Target: quinol monooxygenase YgiN from Oryzihumus, possibly a single domain of it: MTVLVEMDMPMPRELIEALGDKMGVHTKAPEGLVSHVLSETGEGCHVMDIWDSPEMFERFRDSELVPQMMSFLQERGMTPPEHLPDPKYTPVYDLVRGS

Starting nanobody (VHH), numbered sequentially along the chain, as is the target: QVQLQESGGGLVQAGGSLRLSCAASGNINSNSPFGWYRQAPGKEREFVAGINYGGSTNYADSVKGRFTISRDNAKNTVYLQMNSLKPEDTAVYYCAVIDIRPGRPVRFKQYWGQGTQVTVSS

The predicted pose of the binder on its target:
């Protein structure tokens, strides 16, 4: 079931941009990604993605996103958080792309 | 519970070499990255070298070309080969890992070793 996935990520912009490049959002999106929206907040970013299912997002998160994020923190001597925020999943009943 | 134990430190003359080891006990997720850090007297702890699950490495500029990090997954041990040592490399060297614990939520735990002294004499 197509879902809106929302999270507030206290991540440095450099890691966010590197992850975007690895995800290939301009050339090859991860399987199941429908749209990817990042916006800046005061202390990080707000993720607002649309995925074909929560399961596909979680597979990508666990196999790609999290390991790369932790390597980034380790390389910079940064302390990790105790946990990621839980994603908020909201069903998507209608998606219309402008123009 | 994870414990990290560094070894291989000591006194060495400038230009010499040392190999540090970091043995991990306990269960660590295979995706968890390891790193070496150092802290000289009166200075902040600084990153030295890191190695991730896939074997990709990264180094502080001050040690590139002289230090090499490696990992033996079968022994759950990380090494730091330090060549061409300089007096400014004198510090306590720490091993650290960020353990990735899958679940709901995904959790992280950072573990530090107790440190091993490296002293480089002129």

None of these binders was made or tested, so every structure and binding effect here is a prediction.

## Step 1: P102L

The binder's Pro102, in CDR3, had no stable contact with the target. With P102L introduced, predicted affinity rose, and the variant became the running best. Leu102 packed against the target's Asp62, although binder Pro33 lost its packing on target Gln74. Leucine's longer side chain probably reached a surface that proline could not.

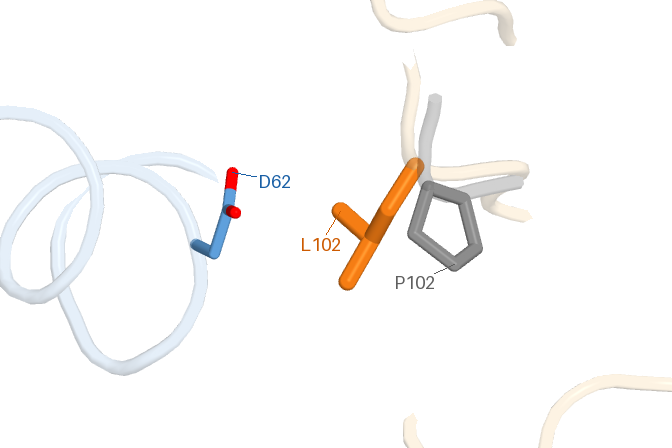
P102L beside target Asp62, with the old side chain gray, the new one orange and target residues blue. In every panel, a dashed line is a polar contact in that particular model; the text follows the consensus of the predictions, so the two can differ.

## Step 2: N58H and L102R

In CDR2, Asn58 hydrogen-bonded to and packed against the target's Glu75, while Leu102 rested on Asp62. Computationally, the binder carrying both swaps bound far less favorably than the running best. His58 and Arg102 kept those contacts, but binder Tyr37, Ile100 and Val106 lost theirs with target Gln74, Met70 and Val66, respectively. Either swap may have shifted the pose.

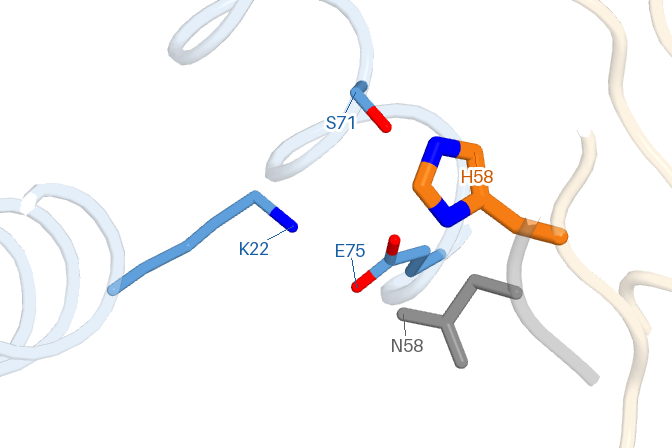
N58H with target Lys22, Ser71 and Glu75.

## Step 3: F108I

Phe108, in CDR3, packed against the target's Val66, Met70, Pro80, Pro81, His83 and Leu84, and paired backbone to backbone with Glu82. The F108I variant was expected to bind far less avidly than the running best. Ile108 preserved the backbone bond but missed Val66 and His83, suggesting that this largely hydrophobic patch needed the reach of a ring.

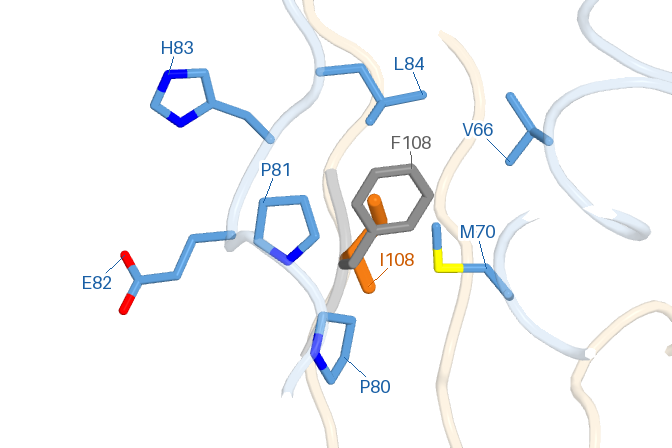
F108I with target Val66, Met70 and Pro80 through Leu84.

## Step 4: I51T and F108K

Ile51, in CDR2, only grazed the target's Gln74, whereas Phe108 covered the hydrophobic patch. With these swaps, affinity was forecast to decrease sharply. No reliable pose emerged. Burying lysine's charge among nonpolar residues was a plausible cause, though I51T may have contributed.

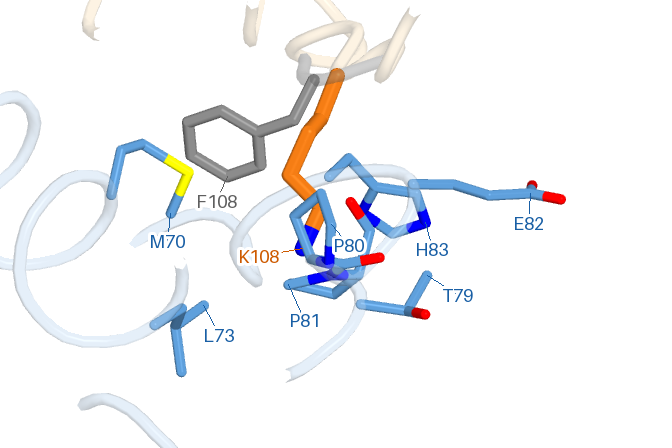
F108K laid onto the earlier design's pose, with nearby target residues including Met70, Pro80 and His83.

## Step 5: P33I, Y53R and I100E

Pro33, in CDR1, touched the target's Met70 and made a backbone hydrogen bond to Gln74. Tyr53 lay against target Pro67, and Ile100 against Val66 and Met70. With all three swaps introduced, predicted affinity fell steeply. The binder could not be placed with confidence, perhaps because two nonpolar contacts now had to accommodate charges.

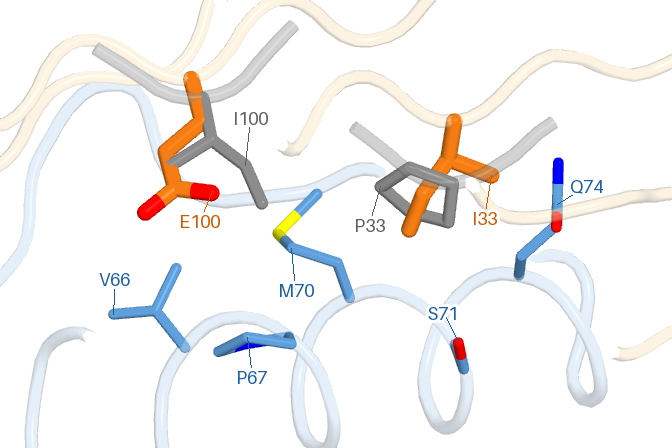
P33I and I100E with target Val66, Pro67, Met70, Ser71 and Gln74.

## Step 6: G50D and L102Y

Gly50, in CDR2, sat just within reach of the target's Gln74, and Leu102 packed on Asp62. Computationally, this variant bound less favorably than the running best. Tyr102 stayed against Asp62 and added a hydrogen bond to its backbone, but Asp50 pressed against target Glu75. Repulsion between the carboxylates may have outweighed any gain.

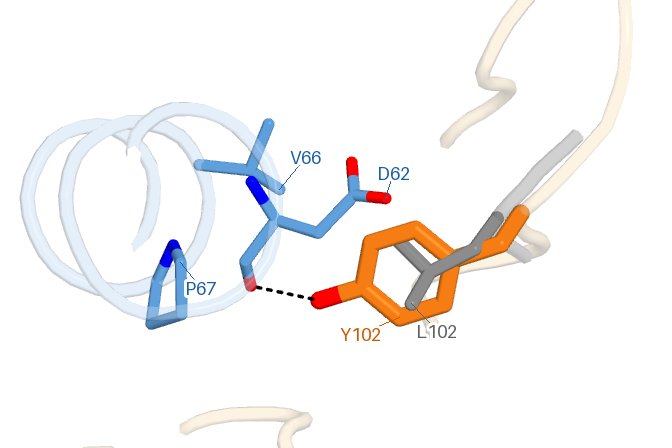
L102Y with target Asp62, Val66 and Pro67.

## Step 7: P33L and P105R

Pro33 contacted the target's Met70 and Gln74, while Pro105, in CDR3, leaned on His83. The double variant was expected to bind more avidly and became the running best.

Leu33 packed on Met70 and Gln74, though without the backbone bond. Arg105 kept His83 and formed a salt bridge with target Asp86, and the backbone of binder Gly103 bonded to target Arg61. Meanwhile, binder Arg104 lost a salt bridge to target Glu58, and Val106 stopped packing on target Leu84. Nonpolar bulk at 33 and charge pairing at 105 could each have helped.

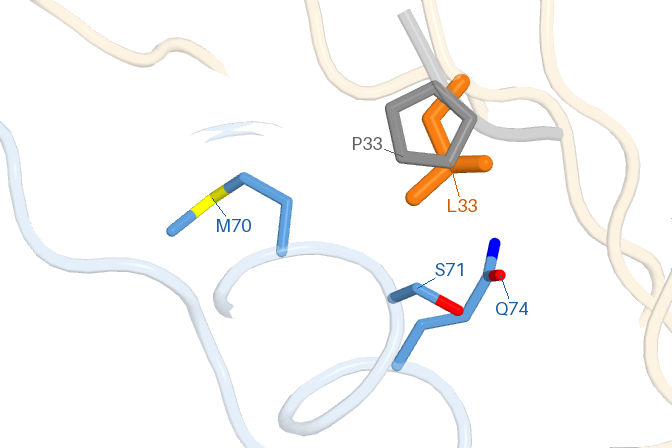
P33L with target Met70, Ser71 and Gln74.

## Step 8: F34W, G50S and L102P

Phe34's backbone hydrogen-bonded to the target's Gln74, which Gly50 brushed, and Leu102 met Asp62. With these swaps, affinity was forecast to decrease greatly. Ser50 bonded to Gln74, but Trp34 hardly reached it, and Pro102 left Asp62. Binder Ile100 lost target Met70, and Val106 traded target Val66 for Leu84. Undoing the gain of step 1 probably explained part of the drop.

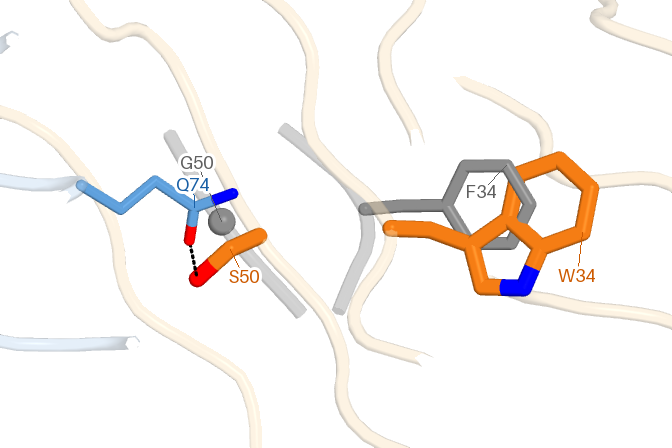
F34W and G50S with target Gln74.

## Step 9: I100N, G103K and V106Q

Ile100 packed on the target's Val66 and Met70, and Gly103 bonded to Arg61. Val106 touched Arg61 and Val66 while pairing with the backbone of Leu84. With the three swaps introduced, predicted affinity fell a long way, and no dependable pose remained. Polar amides likely suited the surface around Val66 poorly, and lysine may have been repelled by Arg61.

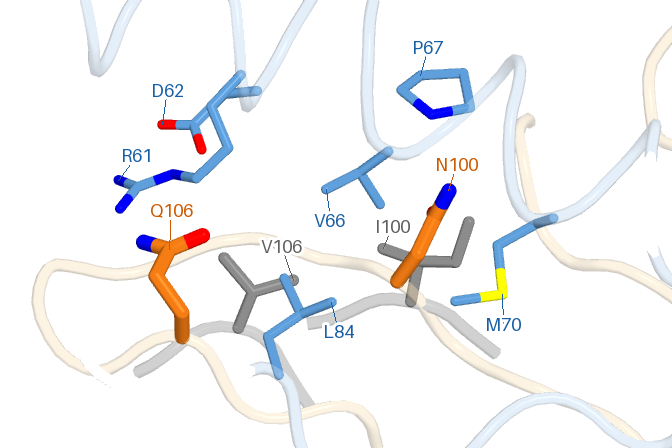
V106Q and I100N with target Arg61, Asp62, Val66, Pro67, Met70 and Leu84.

## Step 10: G50N, G103I and R105S

Gly50 skimmed the target's Gln74, Gly103 bonded to Arg61, and Arg105 engaged His83 and Asp86. Computationally, the variant bound much less favorably than the running best. Its pose was uncertain. Serine could not form the salt bridge, and replacing either glycine may have caused crowding or backbone strain.

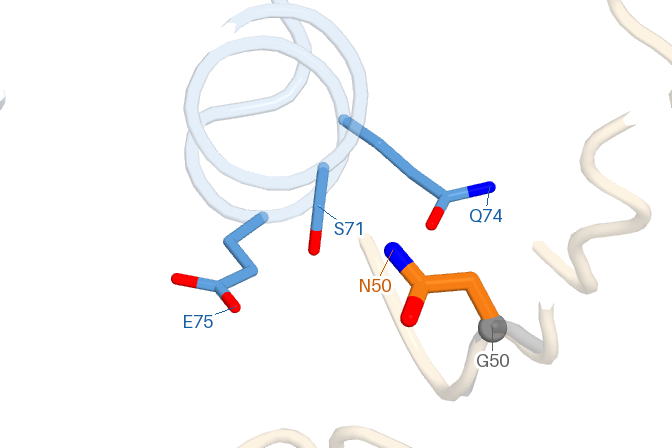
G50N laid onto the earlier design's pose, with target Ser71, Gln74 and Glu75.

## Step 11: F108I

This swap recurred, now alongside Leu33 and Arg105, with Phe108 touching the target's Val66, Met70, Pro81, Glu82, His83 and Leu84. The variant was expected to bind less avidly than the running best. Ile108 touched Met70 and the whole stretch from Pro80 to Leu84, and binder Val106 regained Leu84. As in step 3, however, Ile108 missed Val66, suggesting that depth of fit mattered more than a long list of neighbors.

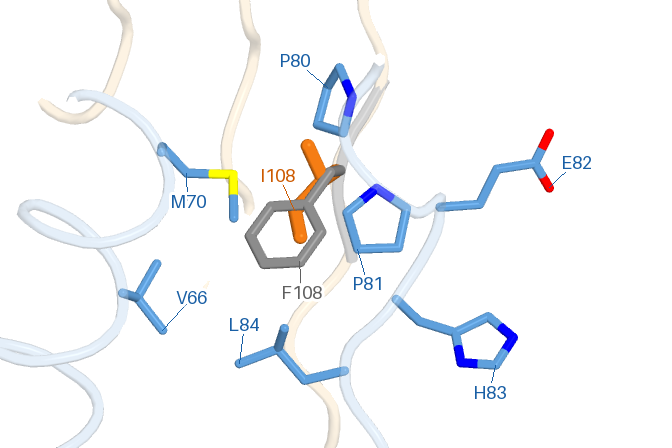
F108I with target Val66, Met70 and Pro80 through Leu84.

## Step 12: G35S, G55R and N58R

Gly35, in CDR1, scarcely met the target's Gln74, Gly55 had no lasting contact, and Asn58 bonded to Glu75. With these swaps, affinity was forecast to increase, making this the running best.

Ser35 hydrogen-bonded to Gln74. Arg58 formed a salt bridge with Glu75, bonded to Gln74, and both packed on target Ser71 and bonded to its backbone. Arg55 found no steady partner. Around Gln74, binder Leu33 gained a backbone bond as Phe34 lost one, and Tyr37 and Ile98 gained packing. This richer network probably explained the improvement, though no swap was isolated.

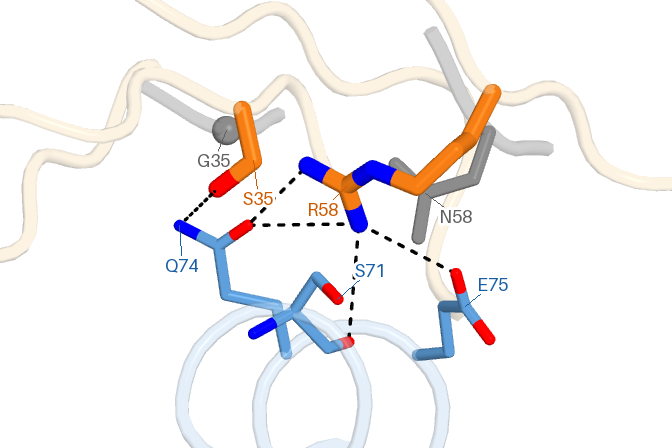
N58R and G35S with target Ser71, Gln74 and Glu75.

## Step 13: I100V and F108K

Ile100 and Phe108 both rested on the target's Val66 and Met70. With both swaps introduced, predicted affinity fell drastically. As in step 4, a variant bearing Lys108 had no trustworthy pose, again pointing to the cost of a buried charge. The effect of the shorter Val100 could not be separated.

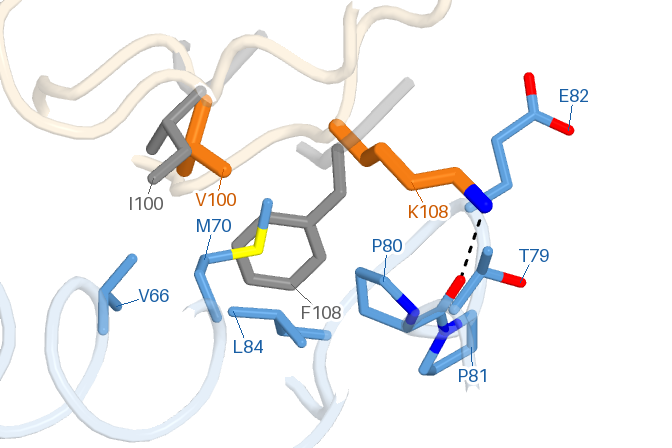
F108K and I100V with nearby target residues including Val66, Met70 and Leu84.

## Step 14: N52D, I98R and I100V

Asn52 made no consistent contact, Ile98 packed on the target's Met70, Gln74 and Pro80, and Ile100 on Val66 and Met70. Computationally, this binder compared very unfavorably with the running best. It settled into no clear pose. A long, charged arginine in Ile98's largely nonpolar seat seemed the likeliest of the three causes.

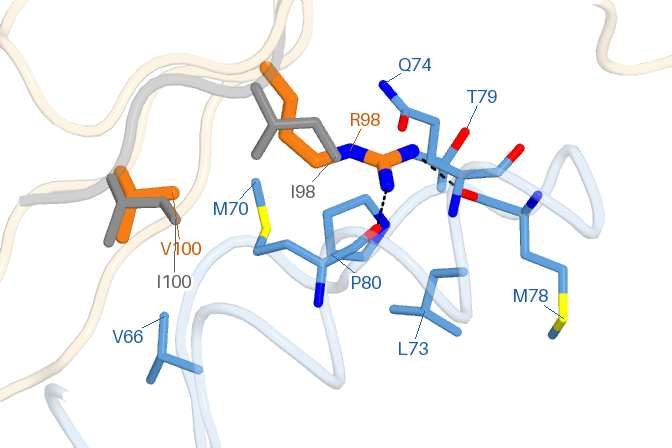
I98R and I100V with nearby target residues including Val66, Met70, Gln74 and Pro80.

## Step 15: F108T

Phe108 spanned the target's patch from Val66 and Met70 to Leu84. The F108T variant was expected to bind much less avidly than the running best. Thr108 kept the Glu82 backbone pairing and bonded to the backbone of Pro81, but packed only on Met70. Binder Arg105 slipped off target His83, while binder residues 104 to 106 picked up other contacts. These gains apparently could not replace the ring's packing.

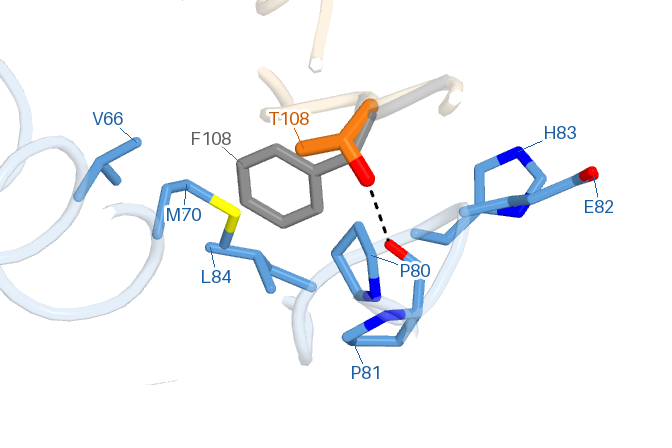
F108T with target Val66, Met70 and Pro80 through Leu84.

## Step 16: S35G, I98F and F108Y

Ser35 bonded to the target's Gln74, while Ile98 and Phe108 shared Met70. With these swaps, affinity was forecast to decrease severely. No convincing pose was found. Glycine removed the hydroxyl that bonded to Gln74, and the bulkier Phe98 and Tyr108 may have overfilled their shared space.

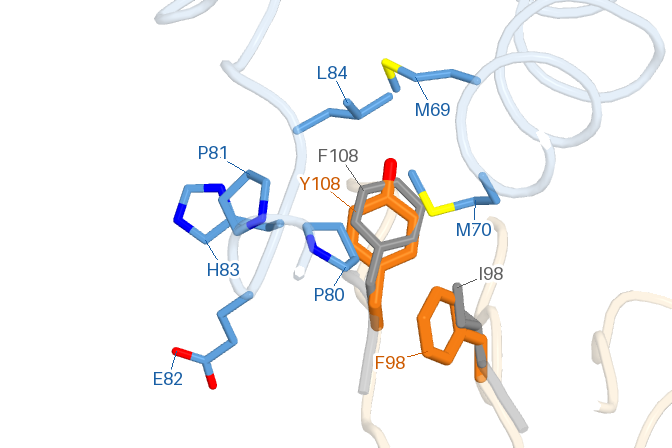
F108Y and I98F with target Met69, Met70 and Pro80 through Leu84.

## Step 17: S35P, G103P and R107D

Ser35 bonded to the target's Gln74 and Gly103 to Arg61, while Arg107 lightly touched Glu82 and His83. With the three swaps introduced, predicted affinity plunged, leaving no reliable pose. The prolines may have distorted the backbone, and Asp107 may have been repelled by Glu82.

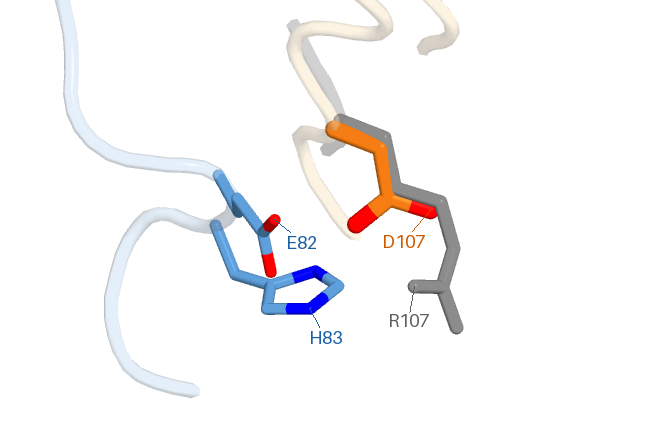
R107D with target Glu82 and His83.

## Step 18: S35K and R107Q

Ser35 held the target's Gln74, and Arg107 grazed Glu82 and His83. Computationally, the variant bound far less favorably than the running best. Gln107 made the same light contacts, but Lys35 lost Gln74 and only brushed target Thr79. Binder Leu33 and Tyr37 also lost their bonds to Gln74, and Leu33 left target Ser71. Despite new contacts from binder Asn31, Ser56 and Arg58, lysine's length probably disrupted the Gln74 network.

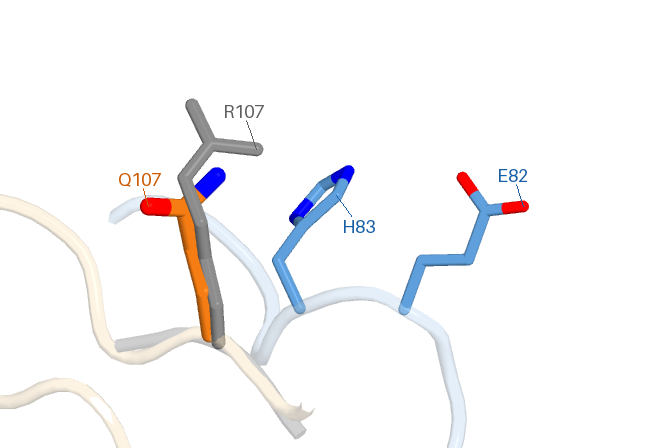
R107Q with target Glu82 and His83.

## The overall best

The design from step 12 was the overall best, with a confidently modelled interface and far better predicted binding than the start. It carried P33L, G35S, G55R, N58R, P102L and P105R.

Final sequence: QVQLQESGGGLVQAGGSLRLSCAASGNINSNSLFSWYRQAPGKEREFVAGINYGRSTRYADSVKGRFTISRDNAKNTVYLQMNSLKPEDTAVYYCAVIDIRLGRRVRFKQYWGQGTQVTVSS

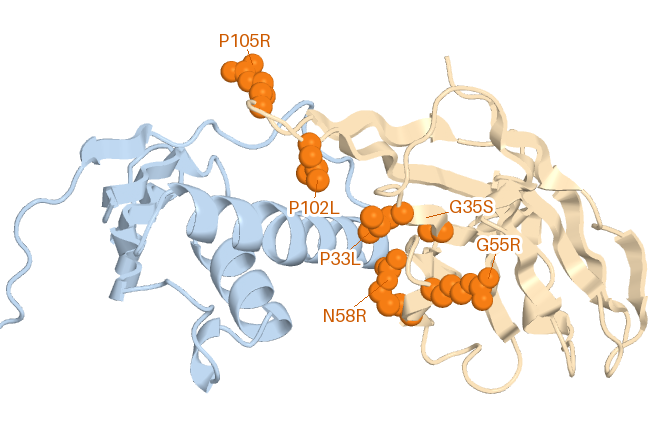
The whole final complex, with the target pale blue, the binder pale orange and side chains that differ from the start as orange spheres.

## What this target wants

The predictions favored nonpolar cover over the target's Val66, Met70 and Pro80 to Leu84 loop, supplied by binder Leu33, Ile98, Ile100, Val106 and Phe108. The evidence was clearest at 108, where isoleucine and threonine each did worse than phenylalanine. Backbone bonds from binder 106 and 108 to target Leu84 and Glu82 tied the loops together.

Around the target's Gln74, the favored arrangement was a small hydrogen-bonding serine at binder 35, supported by framework Tyr37 and Phe47. At the edges, binder Arg58 and Arg105 paired with target Glu75 and Asp86, though both arrived with other swaps. Leucine at 102 improved predicted binding by itself, packing on target Asp62.

The predictions argued against smaller side chains at binder 108. More tentatively, since these swaps came in groups, they also disfavored charged or polar groups at 98, 100, 106 and 108, an acid at 50 beside target Glu75, lysine or proline at 35, and replacing Gly103.